# Design review: a minibinder against archaeal ribosomal protein uL29

Target, large ribosomal subunit protein uL29: MKRLELRAKQIRQMSKEERQETLKNLKESLLHERALISMGGSSPSPGKVRGIRRQIARLLTVEREEKR

Starting binder, 91 residues: SEEAILRMAEEVESGDNEEYREEISEIVDDALELIGEDPSESRIREFVRDQVAVVLGIDEDEFESLSKETKEKVVDNIEKLFVKVLREKLQ

The predicted pose of the binder on its target:
């Protein structure tokens, strides 16, 4: 089954406004997860941080490619 | 630290760390969707530069704070394994 994470096809279908809101939400989620780790608690989901970073990177790559 | 990040990148290039190899495999899959099967070296390098934070598990701010020389070495090391894995997947 496909993952729930954003993939390139989904991102390409989003409006510019949806992409910016999604990027904001992903960055906020990343900050939240990093704060949990830095407080000395065990990270309940180390893969979650990686997944968030992957989605951010995909979104930025789509933006770069569309400007070409 | 700058030295620690460079060592992480060197570990990526070595190919011996299974977690990093998995990350590289994932971003190669993304590249196949996003920039195609035969991208130019400059497109590969731009893509890889965008992926450093995800591959190394560091913040974008940490990467951006590195000296220019260290940034280029980090990208070089990651790109080497990236290209190797890309070629393997295309065979």
């Amino acid at each position: 089954m496909k993952r729930l994470e954003l993939r390139a096809k989904q991102i390409r279908q989003m409006s510019k406004e949806e992409r910016q809101e999604t990027l904001k939400n992903l960055k906020e989620s990343l900050l939240h997860e990093r704060a949990l780790i830095s407080m000395g608690g065990s990270s309940p989901s180390p893969g979650k941080v990686r997944g968030i970073r992957r989605q951010i990177a995909r979104l930025l790559t789509v933006e770069r490619e569309e400007k070409r | 630290s700058e030295e620690a990040i460079l060592r992480m990148a060197e570990e990526v290039e070595s190919g011996d760390n299974e977690e990093y190899r998995e990350e590289i495999s994932e971003i190669v899959d993304d590249a196949l969707e996003l920039i195609g099967e035969d991208p130019s070296e400059s497109r590969i390098r731009e893509f890889v530069r965008d992926q450093v934070a995800v591959v190394l598990g560091i913040d974008e701010d940490e990467f951006e704070s590195l000296s220019k020389e260290t940034k280029e070495k980090v990208v070089d090391n990651i790109e080497k394994l990236f290209v190797k894995v890309l070629r393997e997947k295309l065979q």

The site was a mostly helical, arginine-rich surface. Target Arg50, Arg53, Arg54, Arg58 and Arg64 lay along a helix that also presented Ala57, Thr61 and Glu65, with target Arg7, Ala8, Arg12, Arg34 and Arg68 nearby. The binder met this surface mainly through helices 2 and 3.

All structures and changes in binding described here came from computation, not experiment. Each trial mutated the incumbent, the best design so far, and was judged against it.

## Helix 3 and its neighbours on helix 2

In trial 1, the sequence containing Gln51Trp was predicted to bind the target far more tightly. Binder Gln51, on helix 3, had hydrogen-bonded to target Thr61. Tryptophan kept that bond and also lay against target Ala57 and Arg58, while nearby binder acids gained salt bridges. The indole probably helped by burying more surface while still offering a hydrogen-bond donor. This design became the incumbent.

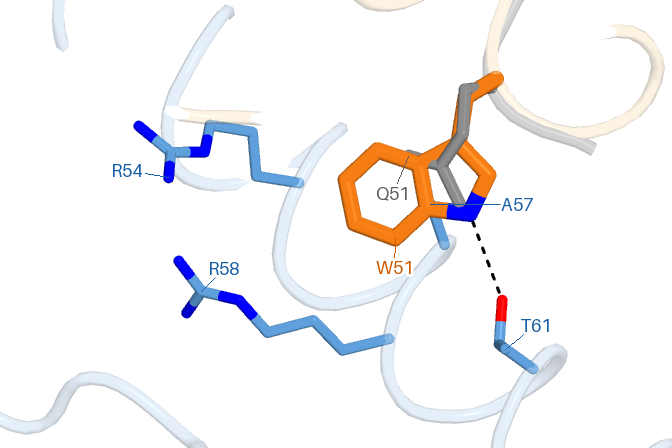
Gln51Trp beside target Arg54, Ala57, Arg58 and Thr61, with the old side chain gray, the new one orange and target residues blue. Throughout, dashed lines are the polar contacts of just the one model drawn; only those that persist from model to model count as bonds in the text.

In trial 2, the complex with the binder bearing Arg43Tyr+Val54Thr was modelled as far looser. On helix 3, Arg43 had paired with target Glu65, and Val54 had rested against target Arg53 and Arg54. The mutant could not be placed reliably, so the lost charge and the more polar position 54 were only possible causes.

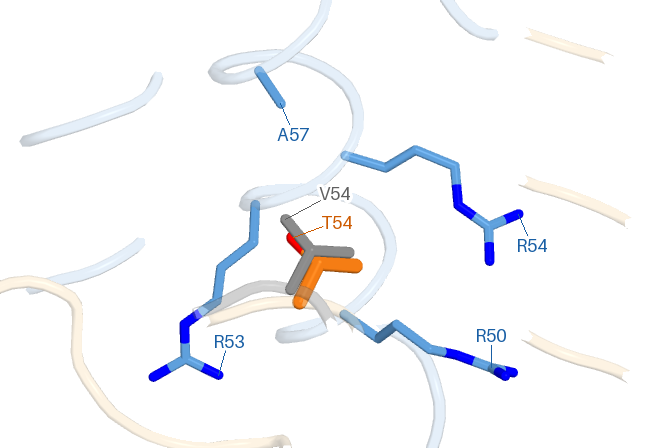
Val54Thr beside target Arg50, Arg53, Arg54 and Ala57.

The Leu34Met+Trp51Tyr mutant of trial 3 honestly looked like a step backward in the prediction. Methionine, on helix 2, preserved leucine's contacts with target Ala8, Arg58 and Thr61. Tyrosine still touched target Ala57 but lost tryptophan's contact with Arg58 and its hydrogen bond to Thr61. That made position 51 the likelier cause, although it was not isolated.

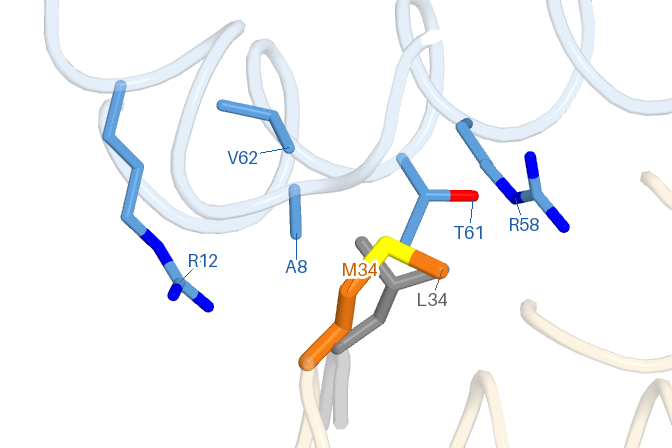
Leu34Met among target Ala8, Arg12, Arg58, Thr61 and Val62.

In trial 4, Glu46Asp+Asp50Trp was expected to leave the complex about unchanged. Both helix 3 acids had formed salt bridges with target Arg64, and Glu46 also with target Arg68. The shorter Asp46 made no lasting contact, while Trp50 leaned on target Arg64. The new packing may have offset the lost charge pairing, and the incumbent stayed.

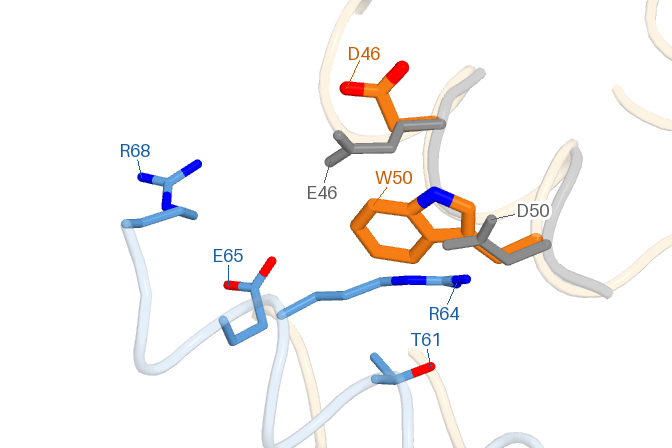
Glu46Asp+Asp50Trp beside target Thr61, Arg64, Glu65 and Arg68.

## Along helix 2

With Ile27Ala, in trial 5, the binder was computed to hold the target about as firmly. Neither side chain engaged the target consistently, which probably explained the tolerance, though binder Glu46 lost its salt bridge to target Arg64. The mutation was not kept.

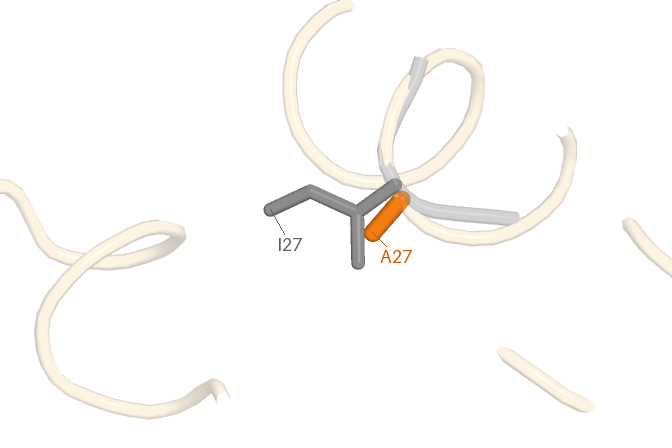
Ile27Ala, with no target residue near enough to be drawn.

In trial 6, the sequence containing Asp30Ser+Leu34Asn was predicted to bind more loosely. Binder Asp30 had paired with target Arg7, Arg54 and Arg58, and serine engaged none of them. Binder Asn34 still touched target Thr61 and gained a hydrogen bond to target Arg12, but gave up leucine's packing against Ala8 and Arg58. The new bond apparently did not repay the lost charge and nonpolar surface.

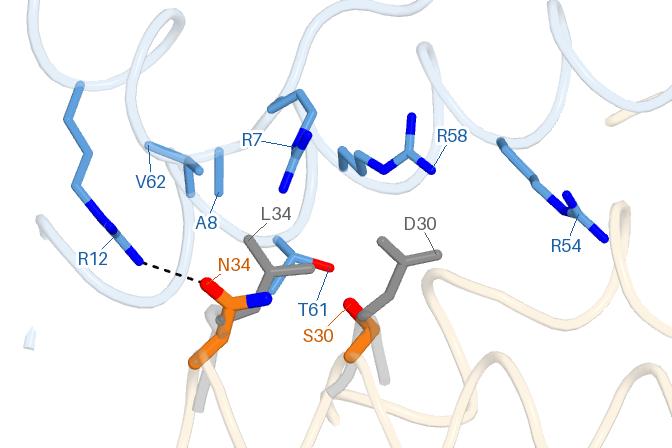
Asp30Ser+Leu34Asn among target Arg7, Ala8, Arg12, Arg54, Arg58, Thr61 and Val62.

## The target's C-terminal end and binder helix 4

In trial 7, the complex with the binder bearing Glu46Asp+Asp50Ser was modelled as little different from the incumbent's. Binder Asp46 only grazed target Arg64, and Ser50 replaced a salt bridge to that arginine with a hydrogen bond. Together with trial 4, this suggested that the salt bridges at these positions were dispensable. The pair was not carried forward.

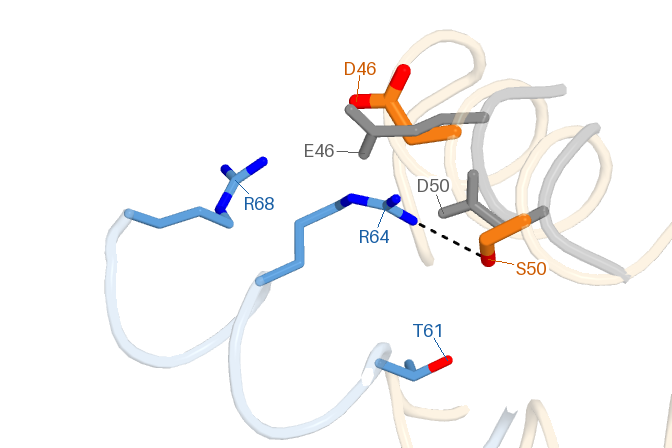
Glu46Asp+Asp50Ser beside target Thr61, Arg64 and Arg68.

In trial 8, Arg43Glu was expected to weaken the complex greatly. Binder Arg43 had bridged to target Glu65 and lain against target Arg68 despite their like charges. Glutamate held neither contact, and binder Glu33 lost its backbone hydrogen bond to target Arg12. Even on so basic a target, the local partner Glu65 seemed to decide which charge suited this position.

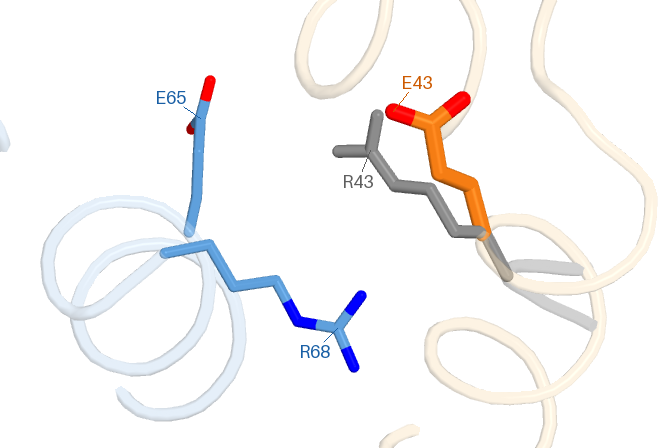
Arg43Glu beside target Glu65 and Arg68.

With Glu60Gln, in trial 9, the binder was computed to hold the target about as firmly. This helix 4 position had no persistent target contact with or without its charge. Binder Asp30 lost its packing against target Arg58, and Glu46 its bridge to target Arg64, at no evident cost. The incumbent was retained.

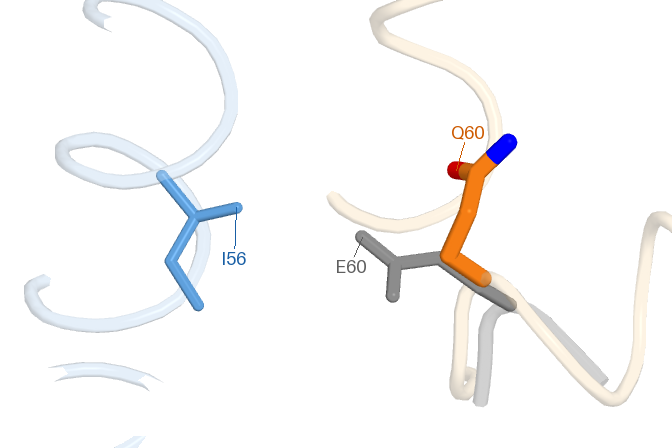
Glu60Gln near target Ile56.

## Across the binder's helical face

In trial 10, the sequence containing Asp30Gly+Leu34Met was predicted to bind far more loosely. No dependable arrangement of the complex emerged, so the new contacts were unknown. Glycine removed the carboxylate that had faced target Arg7, Arg54 and Arg58, and may also have destabilised helix 2. Its effect could not be separated from that of replacing the leucine beside target Ala8 and Thr61.

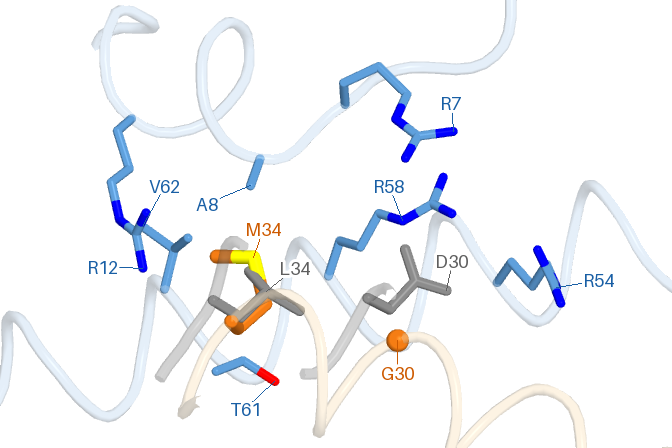
Asp30Gly+Leu34Met among target Arg7, Ala8, Arg12, Arg54, Arg58, Thr61 and Val62.

In trial 11, the complex with the binder bearing Glu46Asp+Glu60Gln was modelled as tighter. Binder Asp46 kept the salt bridge to target Arg68 and still touched target Arg64, though without pairing with it. Binder Gln60 and Asp50 now both met target Leu60, and binder Gly57 gained a backbone hydrogen bond to target Arg53. A neutral amide may sit more easily beside leucine than an acid does, but Glu60Gln alone had made no clear difference, so the gain seemed to need the combination. Both mutations entered the incumbent.

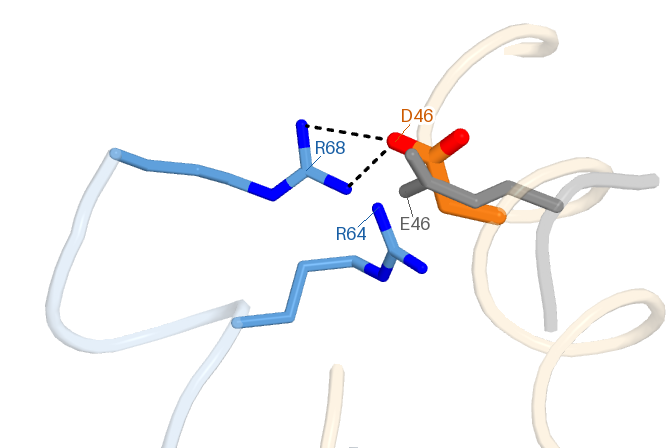
Glu46Asp beside target Arg64 and Arg68.

The Glu26Met+Phe47Ser mutant of trial 12 frankly looked like a setback in the prediction. On helix 2, methionine gave up Glu26's salt bridge to target Arg54 and found no other partner. On helix 3, Phe47 had covered target Thr61, whereas serine merely brushed Thr61 and Arg64. Either loss could have been responsible.

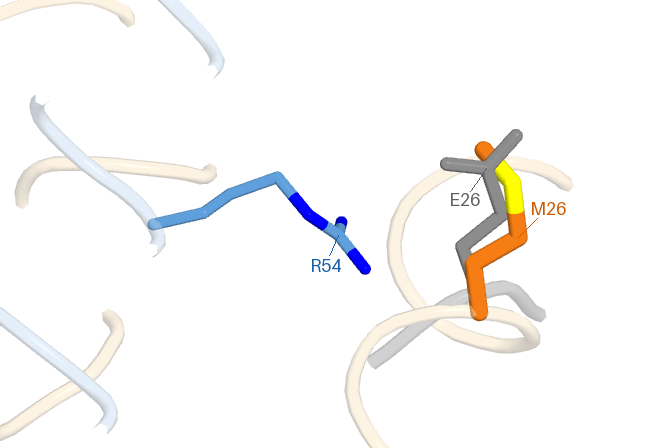
Glu26Met beside target Arg54.

In trial 13, Asp46Trp+Val54Gln was expected to weaken the complex severely. Binder Trp46 traded the bridge to target Arg68 for packing against target Thr61, Arg64 and Glu65. Binder Gln54 kept valine's contacts and added hydrogen bonds to the backbone of target Arg50 and Arg54. These added contacts did not explain the result, although packing lost by binder Ile35, Arg43 and Asp50 hinted that the larger side chains had displaced their neighbours.

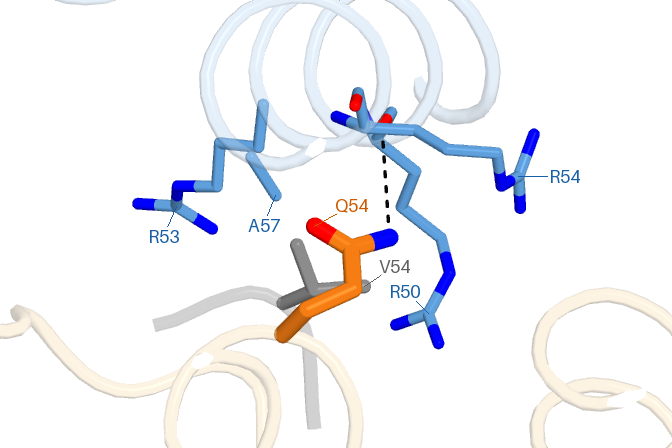
Val54Gln beside target Arg50, Arg53, Arg54 and Ala57.

## Around target Ala8, Arg58 and Thr61

With Glu33Tyr+Trp51Ile, in trial 14, the binder was computed to hold the target far less firmly. Glu33, on helix 2, had paired with target Arg7 and touched Ala8, while Trp51 had spanned target Arg54, Ala57, Arg58 and Thr61. The mutant's placement was too uncertain to read contacts from. Tyrosine lacks the charge, and isoleucine the broad ring and hydrogen-bond donor, so both may have contributed.

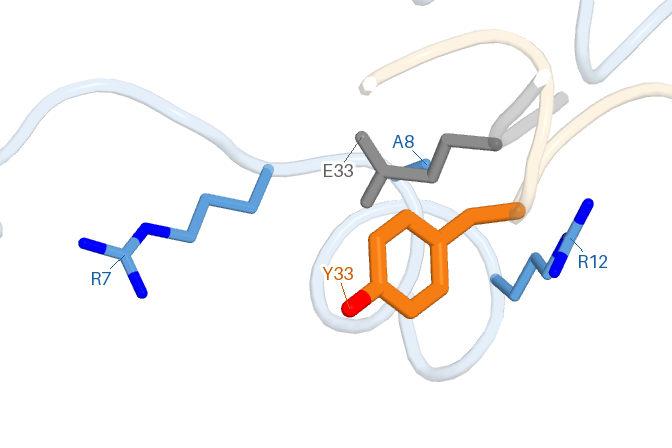
Glu33Tyr beside target Arg7, Ala8 and Arg12.

In trial 15, the sequence containing Leu34Met+Ser42Glu was predicted to bind more tightly. Methionine kept the contacts with target Ala8 and Thr61 and reached target Arg58, which leucine had stopped touching in trial 11. Ser42, on helix 3, had skimmed target Arg68, and Glu42 had no stable partner. Methionine's flexible reach or the added negative charge near a basic target may have helped, despite salt bridges lost by binder Glu26 and Asp30. Both mutations were carried forward.

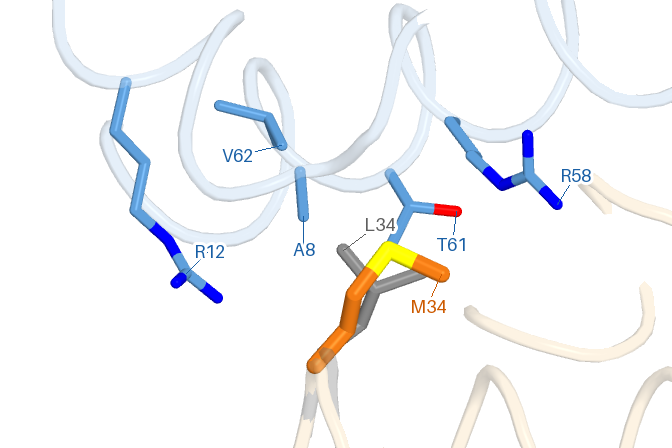
Leu34Met among target Ala8, Arg12, Arg58, Thr61 and Val62.

In trial 16, the complex with the binder bearing Met34Leu+Trp51Gln was modelled as far looser. Both positions had returned to their starting residues. Leucine touched the same target residues as methionine, but glutamine only glanced off target Ala57 and Thr61, losing tryptophan's packing and hydrogen bond. Read alongside trial 1, this pointed mainly to position 51.

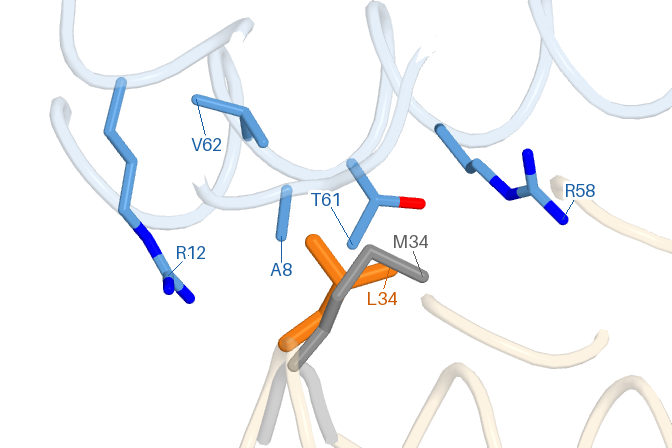
Met34Leu among target Ala8, Arg12, Arg58, Thr61 and Val62.

## The whole interface

The best design came from trial 15 and carried Leu34Met+Ser42Glu+Glu46Asp+Gln51Trp+Glu60Gln. It was predicted to bind far better than the start, with a confidently modelled interface.

Final binder: SEEAILRMAEEVESGDNEEYREEISEIVDDALEMIGEDPSEERIRDFVRDWVAVVLGIDQDEFESLSKETKEKVVDNIEKLFVKVLREKLQ

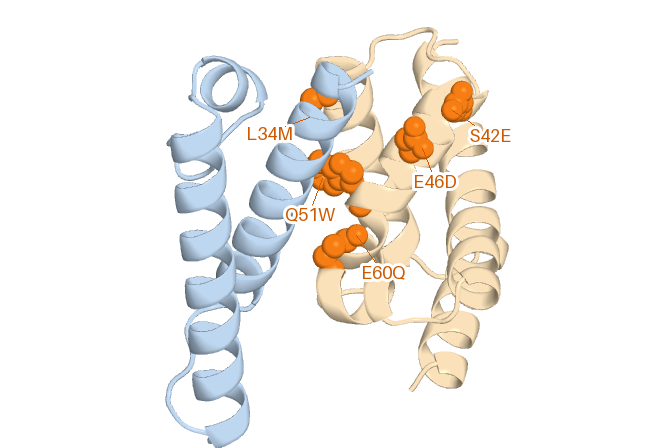
The final complex, with the target pale blue, the binder pale orange and side chains that differ from the start as orange spheres.

The predictions most clearly favored tryptophan at binder position 51, covering target Ala57 and the adjacent arginines while hydrogen-bonding to Thr61, and arginine at position 43, facing target Glu65. Single mutations supported both.

On the weaker evidence of paired mutations, they favored nonpolar binder residues Met34, Phe47 and Val54 around the tryptophan, and acids at binder positions 26, 30 and 33 facing the target's arginines. Met34 was favored only alongside Glu42, and Asp46 and Gln60 only together. Binder positions 27 and 50 tolerated the changes tried.

The predictions argued against replacing Trp51 with smaller side chains, reversing the charge at 43, stripping acids from helix 2, or making positions 34, 47 and 54 polar.